Q: The target is a cupin domain-containing protein from Pseudomonadota: MPIVQLSQAQQQTLSAPQDVGLPLSSPPSRIATHDAEPDAGVETGVWECTPGRWRRQIKNAEFCHFIQGRCRFIADSGEVFHIQAGDALYFPAHSEGIWEVDETVRKTYCLLP

The starting design is a 94-residue minibinder: NRRRFKRELKRIEAEMFRDLAKIPASDAKRNKKVLIRYTRILIRVYKRFGLAPKALRRLKRLLKRAKKAKDDDVDEVLRGVLRVNQVEIEALEA

Co-folded model of the target and the binder:
């Protein structure tokens, strides 16, 4: 498995943005991504999301580090995670909740098998 | 009139968001039921006001798609319905 580097992740060029799957606000949040090594068997990259509210299942266990913006994740348990640049989170597989994005967020992430 | 139509479209959108917020993203069957219910409500309102016949035709096609949607397609159809309604709200604000 190769070493993967995300150089200057804050400036990484991302995909064309796409609307979130289950928006709870209008206009909907939009997501853009960069997949650093699509063939490596471990998904790592950069993710960006514009302001809005939306429902998400985080299917794979994920470690991520937010490098820009401000948001909250409201877990279905009711627990609220306030997130800003510098914060890192671990999401267990199948986490369910609501994203509330106040300022466009950018994170680096690694999905765990 | 246009102002009352806009107010109804915004009210229905807010109610739909409120119901969707209660449903896990993984529960495609419940999300599909909400999609079908609110698409029917929107169709009734669009028919009653008569101000957006092209959008009404699109909503009717989307209702057909919603009824046949497989679990993986529910989000796409839901985004489509919300987009039709949002375009009309924006047009009414201009």
């Amino acid at each position: 498995m190769p070493i993967v580097q995300l150089s200057q992740a804050q400036q990484q060029t991302l995909s064309a943005p796409q609307d979130v799957g289950l928006p709870l606000s209008s206009p909907p949040s939009r997501i853009a991504t960069h997949d650093a090594e699509p063939d490596a068997g471990v998904e790592t990259g950069v993710w960006e999301c514009t302001p809005g509210r939306w429902r998400r299942q985080i299917k794979n266990a994920e470690f991520c580090h937010f490098i820009q913006g401000r948001c909250r994740f409201i877990a279905d348990s009711g627990e609220v995670f306030h997130i800003q640049a510098g914060d890192a989170l671990y999401f267990p597989a199948h986490s369910e909740g609501i994203w509330e994005v106040d300022e466009t967020v950018r994170k680096t992430y690694c999905l765990l098998p | 009139n246009r102002r009352r139509f806009k107010r109804e479209l915004k009210r229905i959108e807010a109610e739909m968001f409120r119901d969707l917020a209660k449903i896990p993203a993984s529960d495609a069957k419940r999300n599909k039921k909400v999609l079908i219910r609110y698409t029917r409500i929107l169709i009734r309102v669009y028919k009653r006001f008569g101000l957006a016949p092209k959008a009404l035709r699109r909503l009717k096609r989307l209702l057909k798609r919603a009824k046949k949607a497989k679990d993986d397609d529910v989000d796409e159809v839901l985004r489509g319905v919300l987009r039709v309604n949002q375009v009309e709200i924006e047009a009414l604000e201009a």

Where do they meet?

A: Nothing here is measured; all structures and effects on binding are computed predictions. The binder covers a target loop, Asp19 to Pro28, and neighbouring strands. Phe17 in the binder's first helix lies across target Pro23 to Ser26, while its fourth helix meets the same loop through Asp75, Arg79 and Leu82. The backbone of binder Ala21 and the following loop hydrogen-bonds to target Arg55 and Glu96.

Q: Does the candidate L20F/R79Y increase binding, decrease it or leave it unchanged?

A: Predicted binding decreases sharply. In the first helix, Phe20 rests on target Leu24, which Leu20 only grazed. Arg79 lay against target Asp19 and Gly21, but Tyr79 meets target Arg53, Ile74 and Ile98 and hydrogen-bonds to Glu100. The binder sits differently, so these contacts replace old ones.

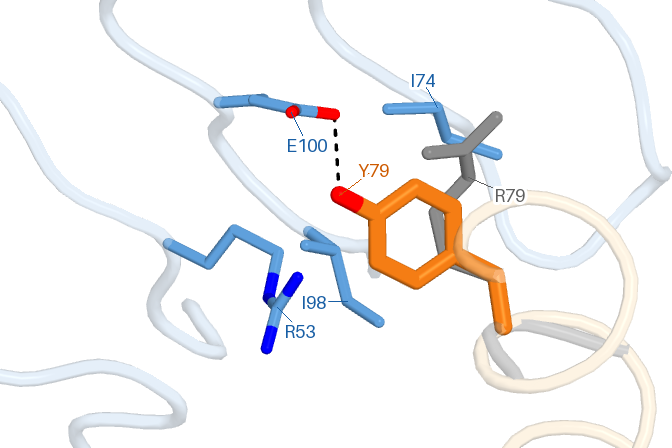
R79Y is shown with the old binder laid onto the new pose, the old side chain gray, the new one orange, and target Arg53, Ile74, Ile98 and Glu100 blue. The close-ups each come from a single predicted structure, whose polar contacts are dashed; the text goes by what most predictions agree on, which may be fewer bonds.

Q: Is the binder improved by L20I/S26P?

A: It appears not; modelled binding is far worse, with no reliable pose. Binder Ser26 hydrogen-bonded to target Glu96 through both backbone and side chain. Proline has neither an amide hydrogen nor a hydroxyl, though beta-branched Ile20 could also strain the first helix.

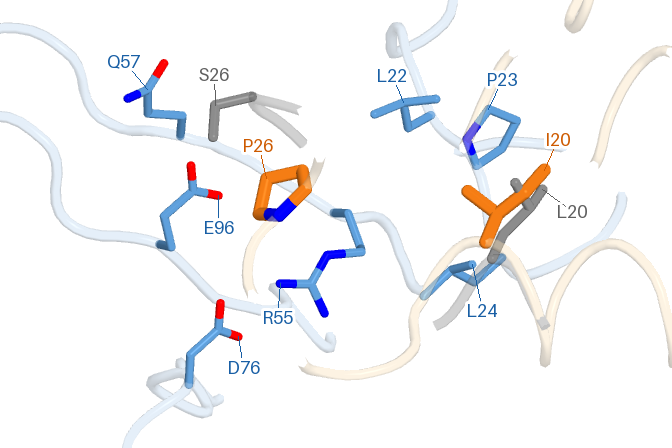
L20I/S26P is overlaid on the earlier pose near target Leu24, Arg55 and Glu96.

Q: What consequence does A21W/I23W have?

A: Binding is predicted to become much weaker, and no clear placement emerges. Both binder positions held target Arg55 through their backbones, and two bulky indoles may prevent that close approach.

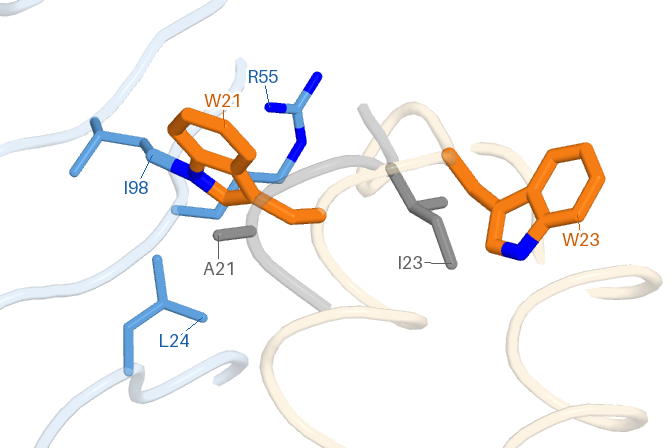
A21W/I23W appears with target Leu24, Arg55 and Ile98.

Q: Is F17V/P24Y an improvement over the starting design?

A: No, it is a large predicted step backward, leaving the pose uncertain. Valine probably cannot span target Pro23 to Ser26 as Phe17 did. Binder Pro24 made little contact, but may have stiffened its own loop.

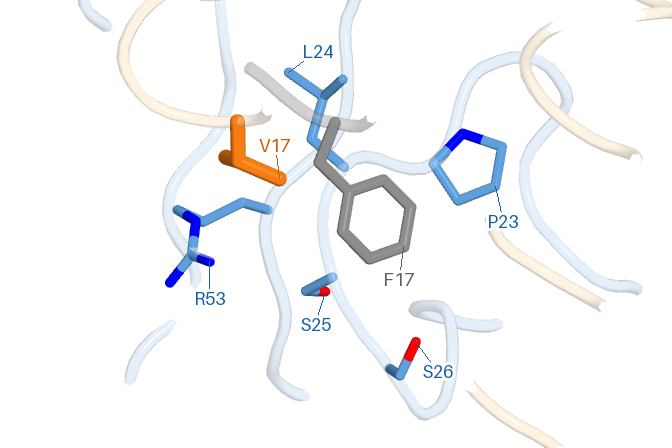
F17V appears with target Pro23 to Ser26 and Arg53.

Q: Would F17L/D75F be preferred for engaging the target?

A: No, the starting design is expected to bind far better. The candidate finds no convincing pose. It loses the ring at 17 and adds bulk where Asp75 met target Gly21 and Leu22, possibly disturbing both helices' hold on the loop.

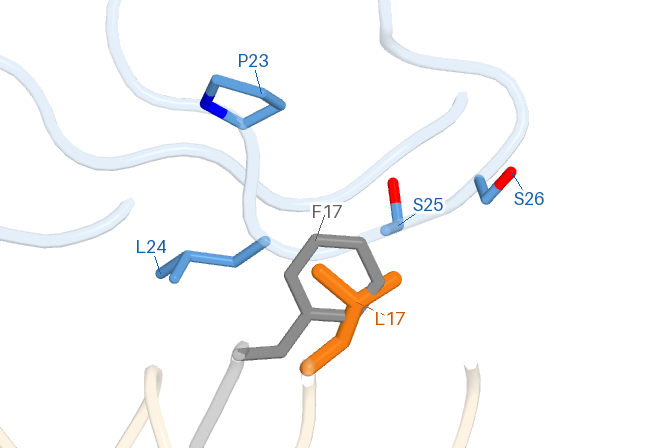
F17L is drawn beside target Pro23 to Ser26.

Q: Should S26A/L78Y be avoided?

A: No, it boosts predicted binding and becomes the best design so far. In the fourth helix, Leu78 only brushed the target loop. Tyr78 lies against target Leu22 and Pro23 and hydrogen-bonds to the Pro23 backbone. Binder Ala26 gives up the side-chain bond to target Glu96 but keeps the backbone one, and binder Pro24 now touches that glutamate more fully. Tyrosine's reach and hydroxyl plausibly help, though neither mutation is isolated.

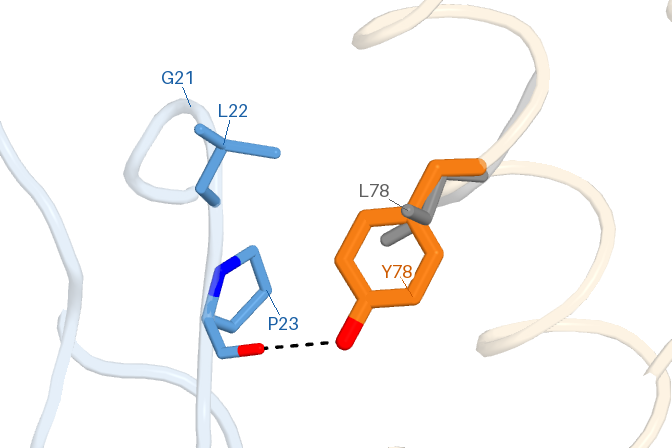
L78Y appears with target Gly21, Leu22 and Pro23.

Q: With S26A/L78Y carried forward, how would you classify E13L/A26V?

A: As a large decrease in computed binding. First-helix Glu13 only skims target Ser26 in the best design so far, and Leu13 has no steady partner. Val26 trades the backbone bond to target Glu96 for contact with Gln57, while binder Pro24 and Ala25 lose contacts. Valine's branching may displace the loop.

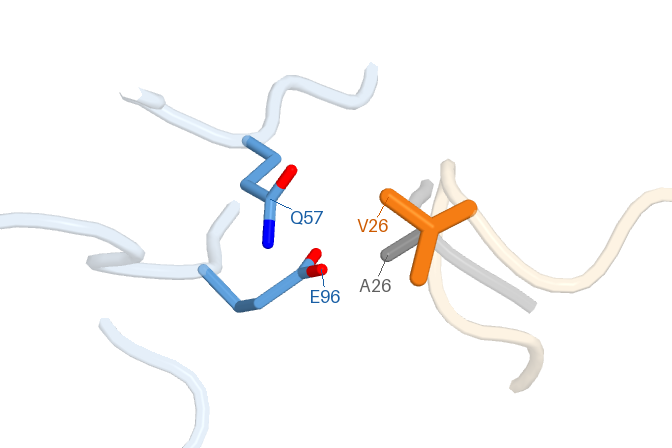
A26V appears with target Gln57 and Glu96.

Q: Does F17E/Y78L improve the binder?

A: Apparently not; predicted binding worsens greatly, without a dependable pose. Both rings flanking target Pro23 disappear, along with the tyrosine's hydrogen bond. The starting design managed with Leu78, so suspicion falls on placing a charge against nonpolar target Pro23 and Leu24.

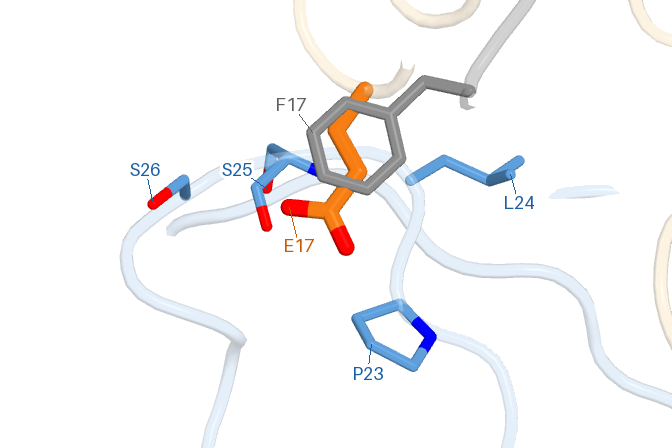
F17E is drawn beside target Pro23 to Ser26.

Q: What does I23Y/A25P do to binding?

A: It becomes much weaker in the prediction. Tyr23 keeps the backbone bond to target Arg55. Binder Ala25 nestled against target Arg55 to Gln57, whereas Pro25 touches Leu22 and Arg55, and the loop's backbone bonds to target Glu96 vanish. Proline's missing amide hydrogen is a likely contributor.

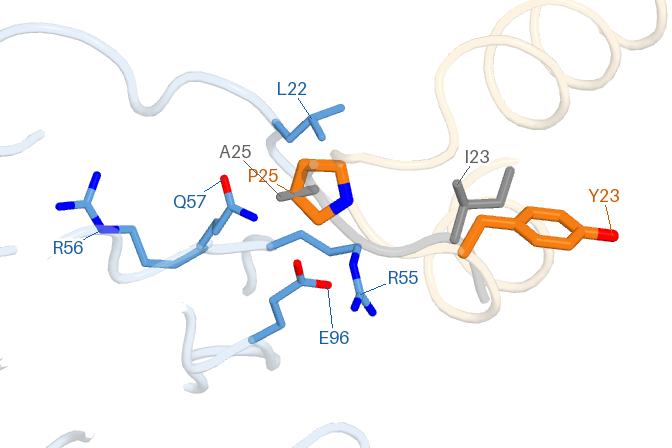
I23Y/A25P appears with target Leu22, Arg55 to Gln57 and Glu96.

Q: Is F17K/R79Y an improvement over the best design so far?

A: No, it is a major predicted setback, and the pose is unresolved. Lysine puts a charge where Phe17 covered the target loop, and tyrosine probably cannot reproduce the hydrogen bond Arg79 now makes to the backbone of target Gly21.

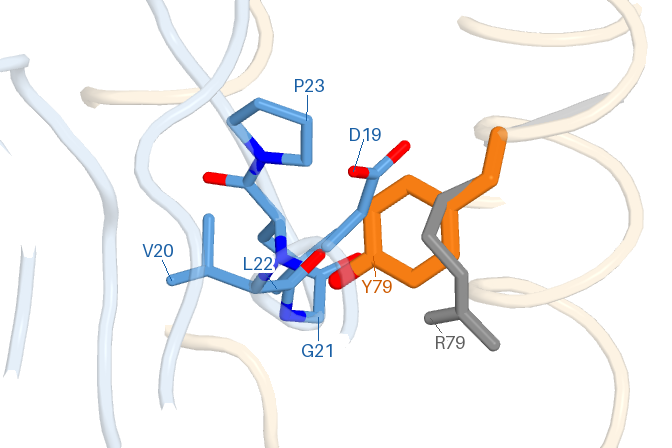
R79Y is overlaid on the earlier pose near target Asp19 to Pro23.

Q: Would I23M/Q86Y be preferred?

A: No, the best design so far is modelled to bind much better. The binder shifts, position 23 loses its bond to target Arg55, and the loop loses packing against target Arg56, Gln57 and Glu96. Fourth-helix Gln86 grazed target Ser26 to Pro28, and Tyr86 finds no lasting contact. Ile23 may help shape the binder loop even though its backbone does the bonding.

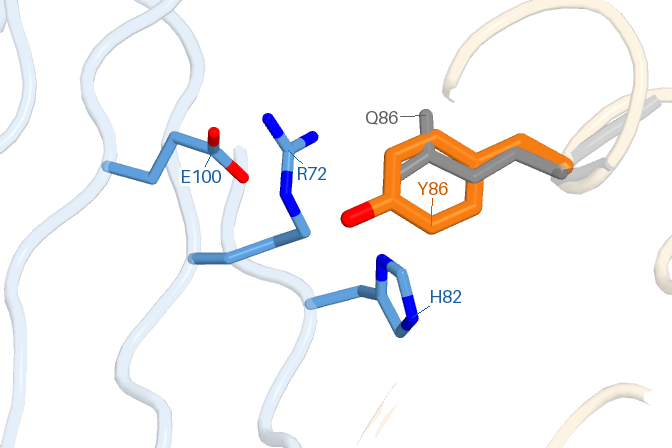
Q86Y appears with target Arg72, His82 and Glu100, with the old binder laid onto the new pose.

Q: Should P24A/D75E be avoided?

A: No, predicted binding improves, making this the best design so far. Ala24 rests on target Glu96 as proline did, and Glu75 meets target Gly21 and Leu22 as aspartate did, so the contacts do not explain the gain. Glutamate generally suits helices better, and alanine might let the loop relax, but both ideas are conjecture.

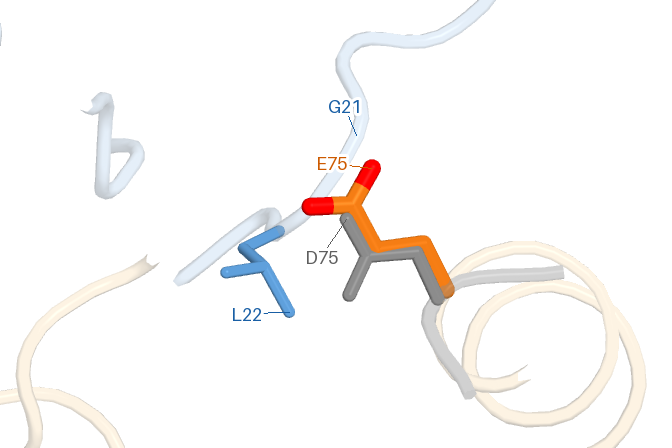
D75E appears with target Gly21 and Leu22.

Q: With P24A/D75E also kept, which way does F17L/A25S move binding?

A: Steeply down in the prediction, with no trustworthy pose. Leucine lacks the flat face Phe17 offered the target loop, and serine brings a hydroxyl into Ala25's apparently snug place against target Arg55 to Gln57.

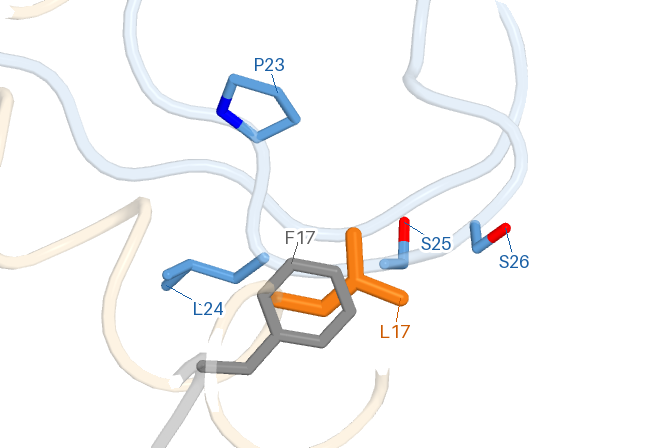
F17L is overlaid on the earlier pose near target Pro23 to Ser26.

Q: Is the binder improved by E13Q/A25L?

A: It appears not; computed binding is far worse. Gln13 skims target Ser26 just as glutamate did. Leu25 keeps the backbone bond to target Glu96 but swaps contact with Gln57 for Leu22, and binder Ala24 slips off Glu96. The larger side chain may pry the loop out of position.

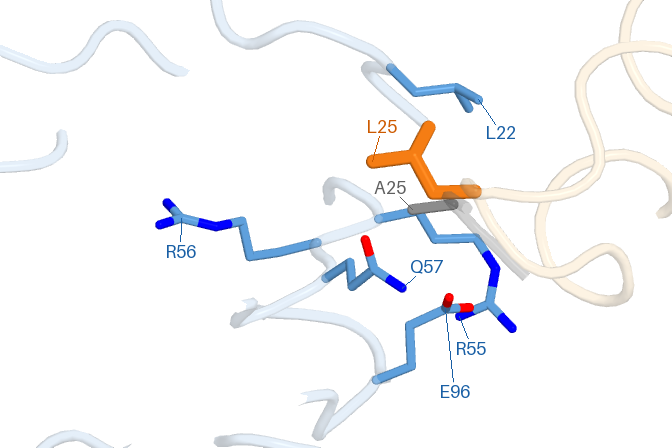
A25L appears with target Leu22, Arg55 to Gln57 and Glu96.

Q: What follows from F17L/E75L?

A: Much weaker binding is expected, and no pose stands out. The leucines replace a ring on target Pro23 to Ser26 and a glutamate on Gly21 and Leu22. Hydrophobicity alone seems insufficient for this loop.

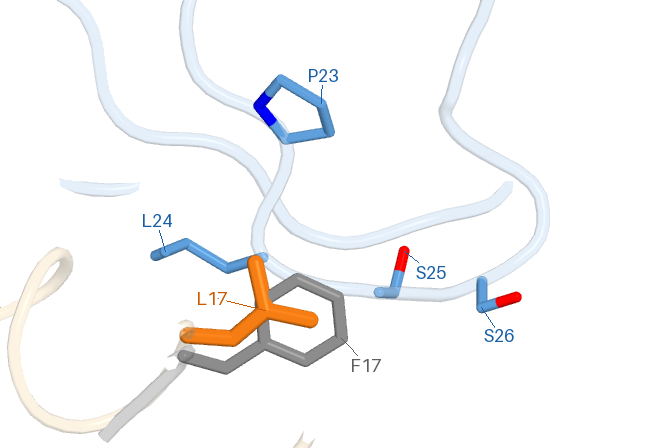
F17L is superimposed on the earlier pose beside target Pro23 to Ser26.

Q: Is L20D/I23Y an advance on the best design so far?

A: No, it is predicted to fall far behind, with no settled placement. Binder Leu20 only brushed target Leu24 and Arg55, but aspartate could destabilize the helix leading into the binding loop. Tyr23 kept its bond to Arg55 in an earlier candidate, though that one also fared badly.

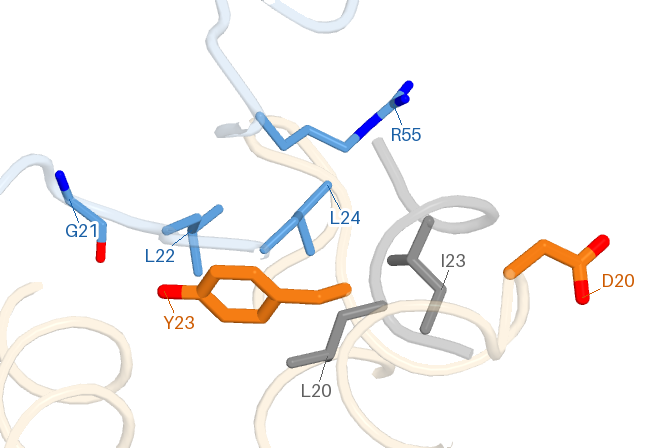
L20D/I23Y is overlaid on the earlier pose near target Gly21, Leu22, Leu24 and Arg55.

Q: Would F17R/Y78Q be the preferred candidate?

A: No, the best design so far has much stronger predicted binding. Flexible polar side chains replace both rings around target Pro23, probably removing the surface it nests against, and the binder cannot be placed reliably.

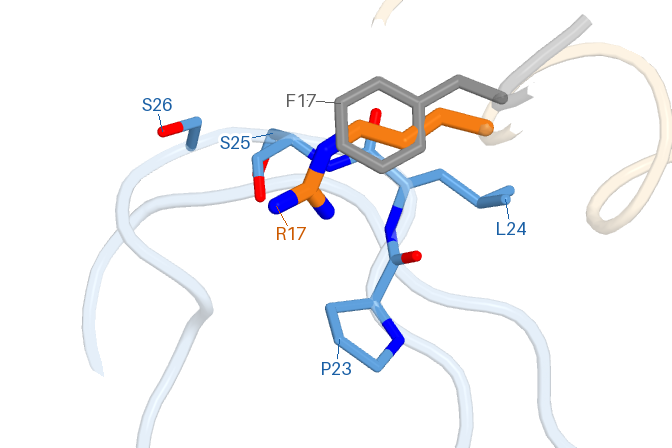
F17R is overlaid on the earlier pose near target Pro23 to Ser26.

Q: Should E13K/E75D be avoided?

A: Yes, modelled binding drops heavily and the pose becomes doubtful. The contacts offer little explanation, since Glu13 hardly reached target Ser26, and Asp75 met target Gly21 and Leu22 in earlier designs. Reversing a charge in an already basic helix may contribute.

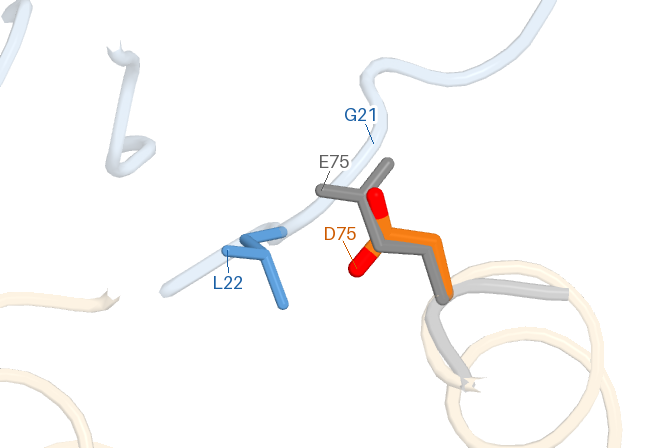
E75D is overlaid on the earlier pose near target Gly21 and Leu22.

Q: Does F17L/E75D raise binding, lower it or leave it alone?

A: It greatly lowers predicted binding, leaving no credible pose. The side chain facing target Gly21 and Leu22 shortens, and the ring over Pro23 to Ser26 goes. Every candidate with Leu17 fares similarly, which points toward the ring.

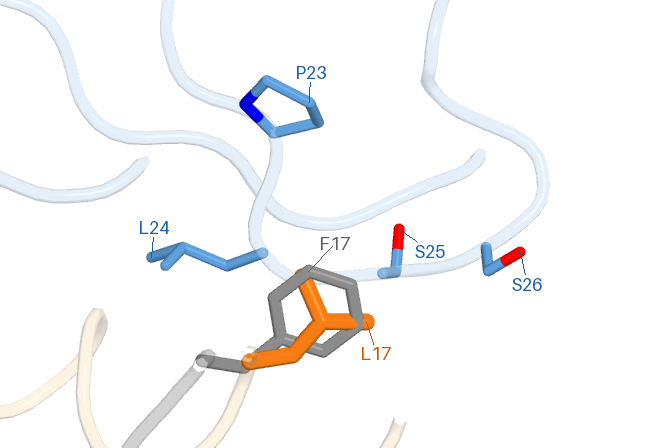
F17L appears with target Pro23 to Ser26.

Q: Which design is best overall?

A: The one carrying P24A/S26A/D75E/L78Y, which has a confidently modelled interface and is predicted to bind better than the start: NRRRFKRELKRIEAEMFRDLAKIAAADAKRNKKVLIRYTRILIRVYKRFGLAPKALRRLKRLLKRAKKAKDDDVEEVYRGVLRVNQVEIEALEA

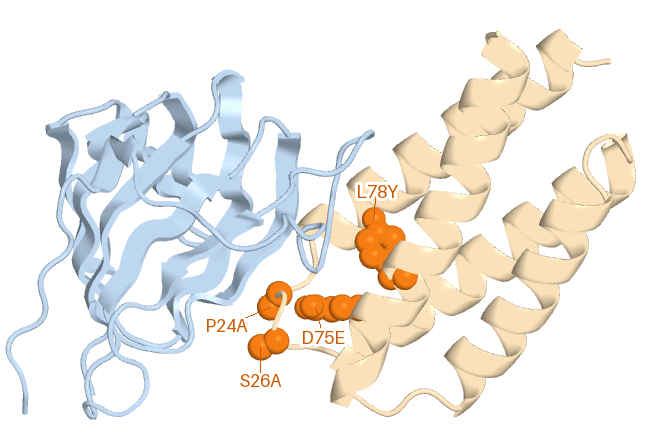
The whole complex is shown with the target pale blue, the binder pale orange and the P24A/S26A/D75E/L78Y side chains as orange spheres.

Q: What does this target want from a binder?

A: The predictions favor a nonpolar cradle around target Pro23, formed by binder Phe17, Tyr78 and Leu82. Hydrogen bonds border it, from Tyr78 and Arg79 to the target loop's backbone and from Gln86 to target Ser26, while Glu75 rests against target Gly21 and Leu22.

On the strands, they favor a close backbone approach. Binder Ala21 and Ile23 bond to target Arg55, and small alanines at 24 to 26 meet target Glu96.

They disfavor candidates that replace Phe17, Ile23 or Arg79, enlarge Ala21 or Ala25, or put proline or valine at binder position 26. Because all mutations come in pairs, these preferences for individual positions remain inferences.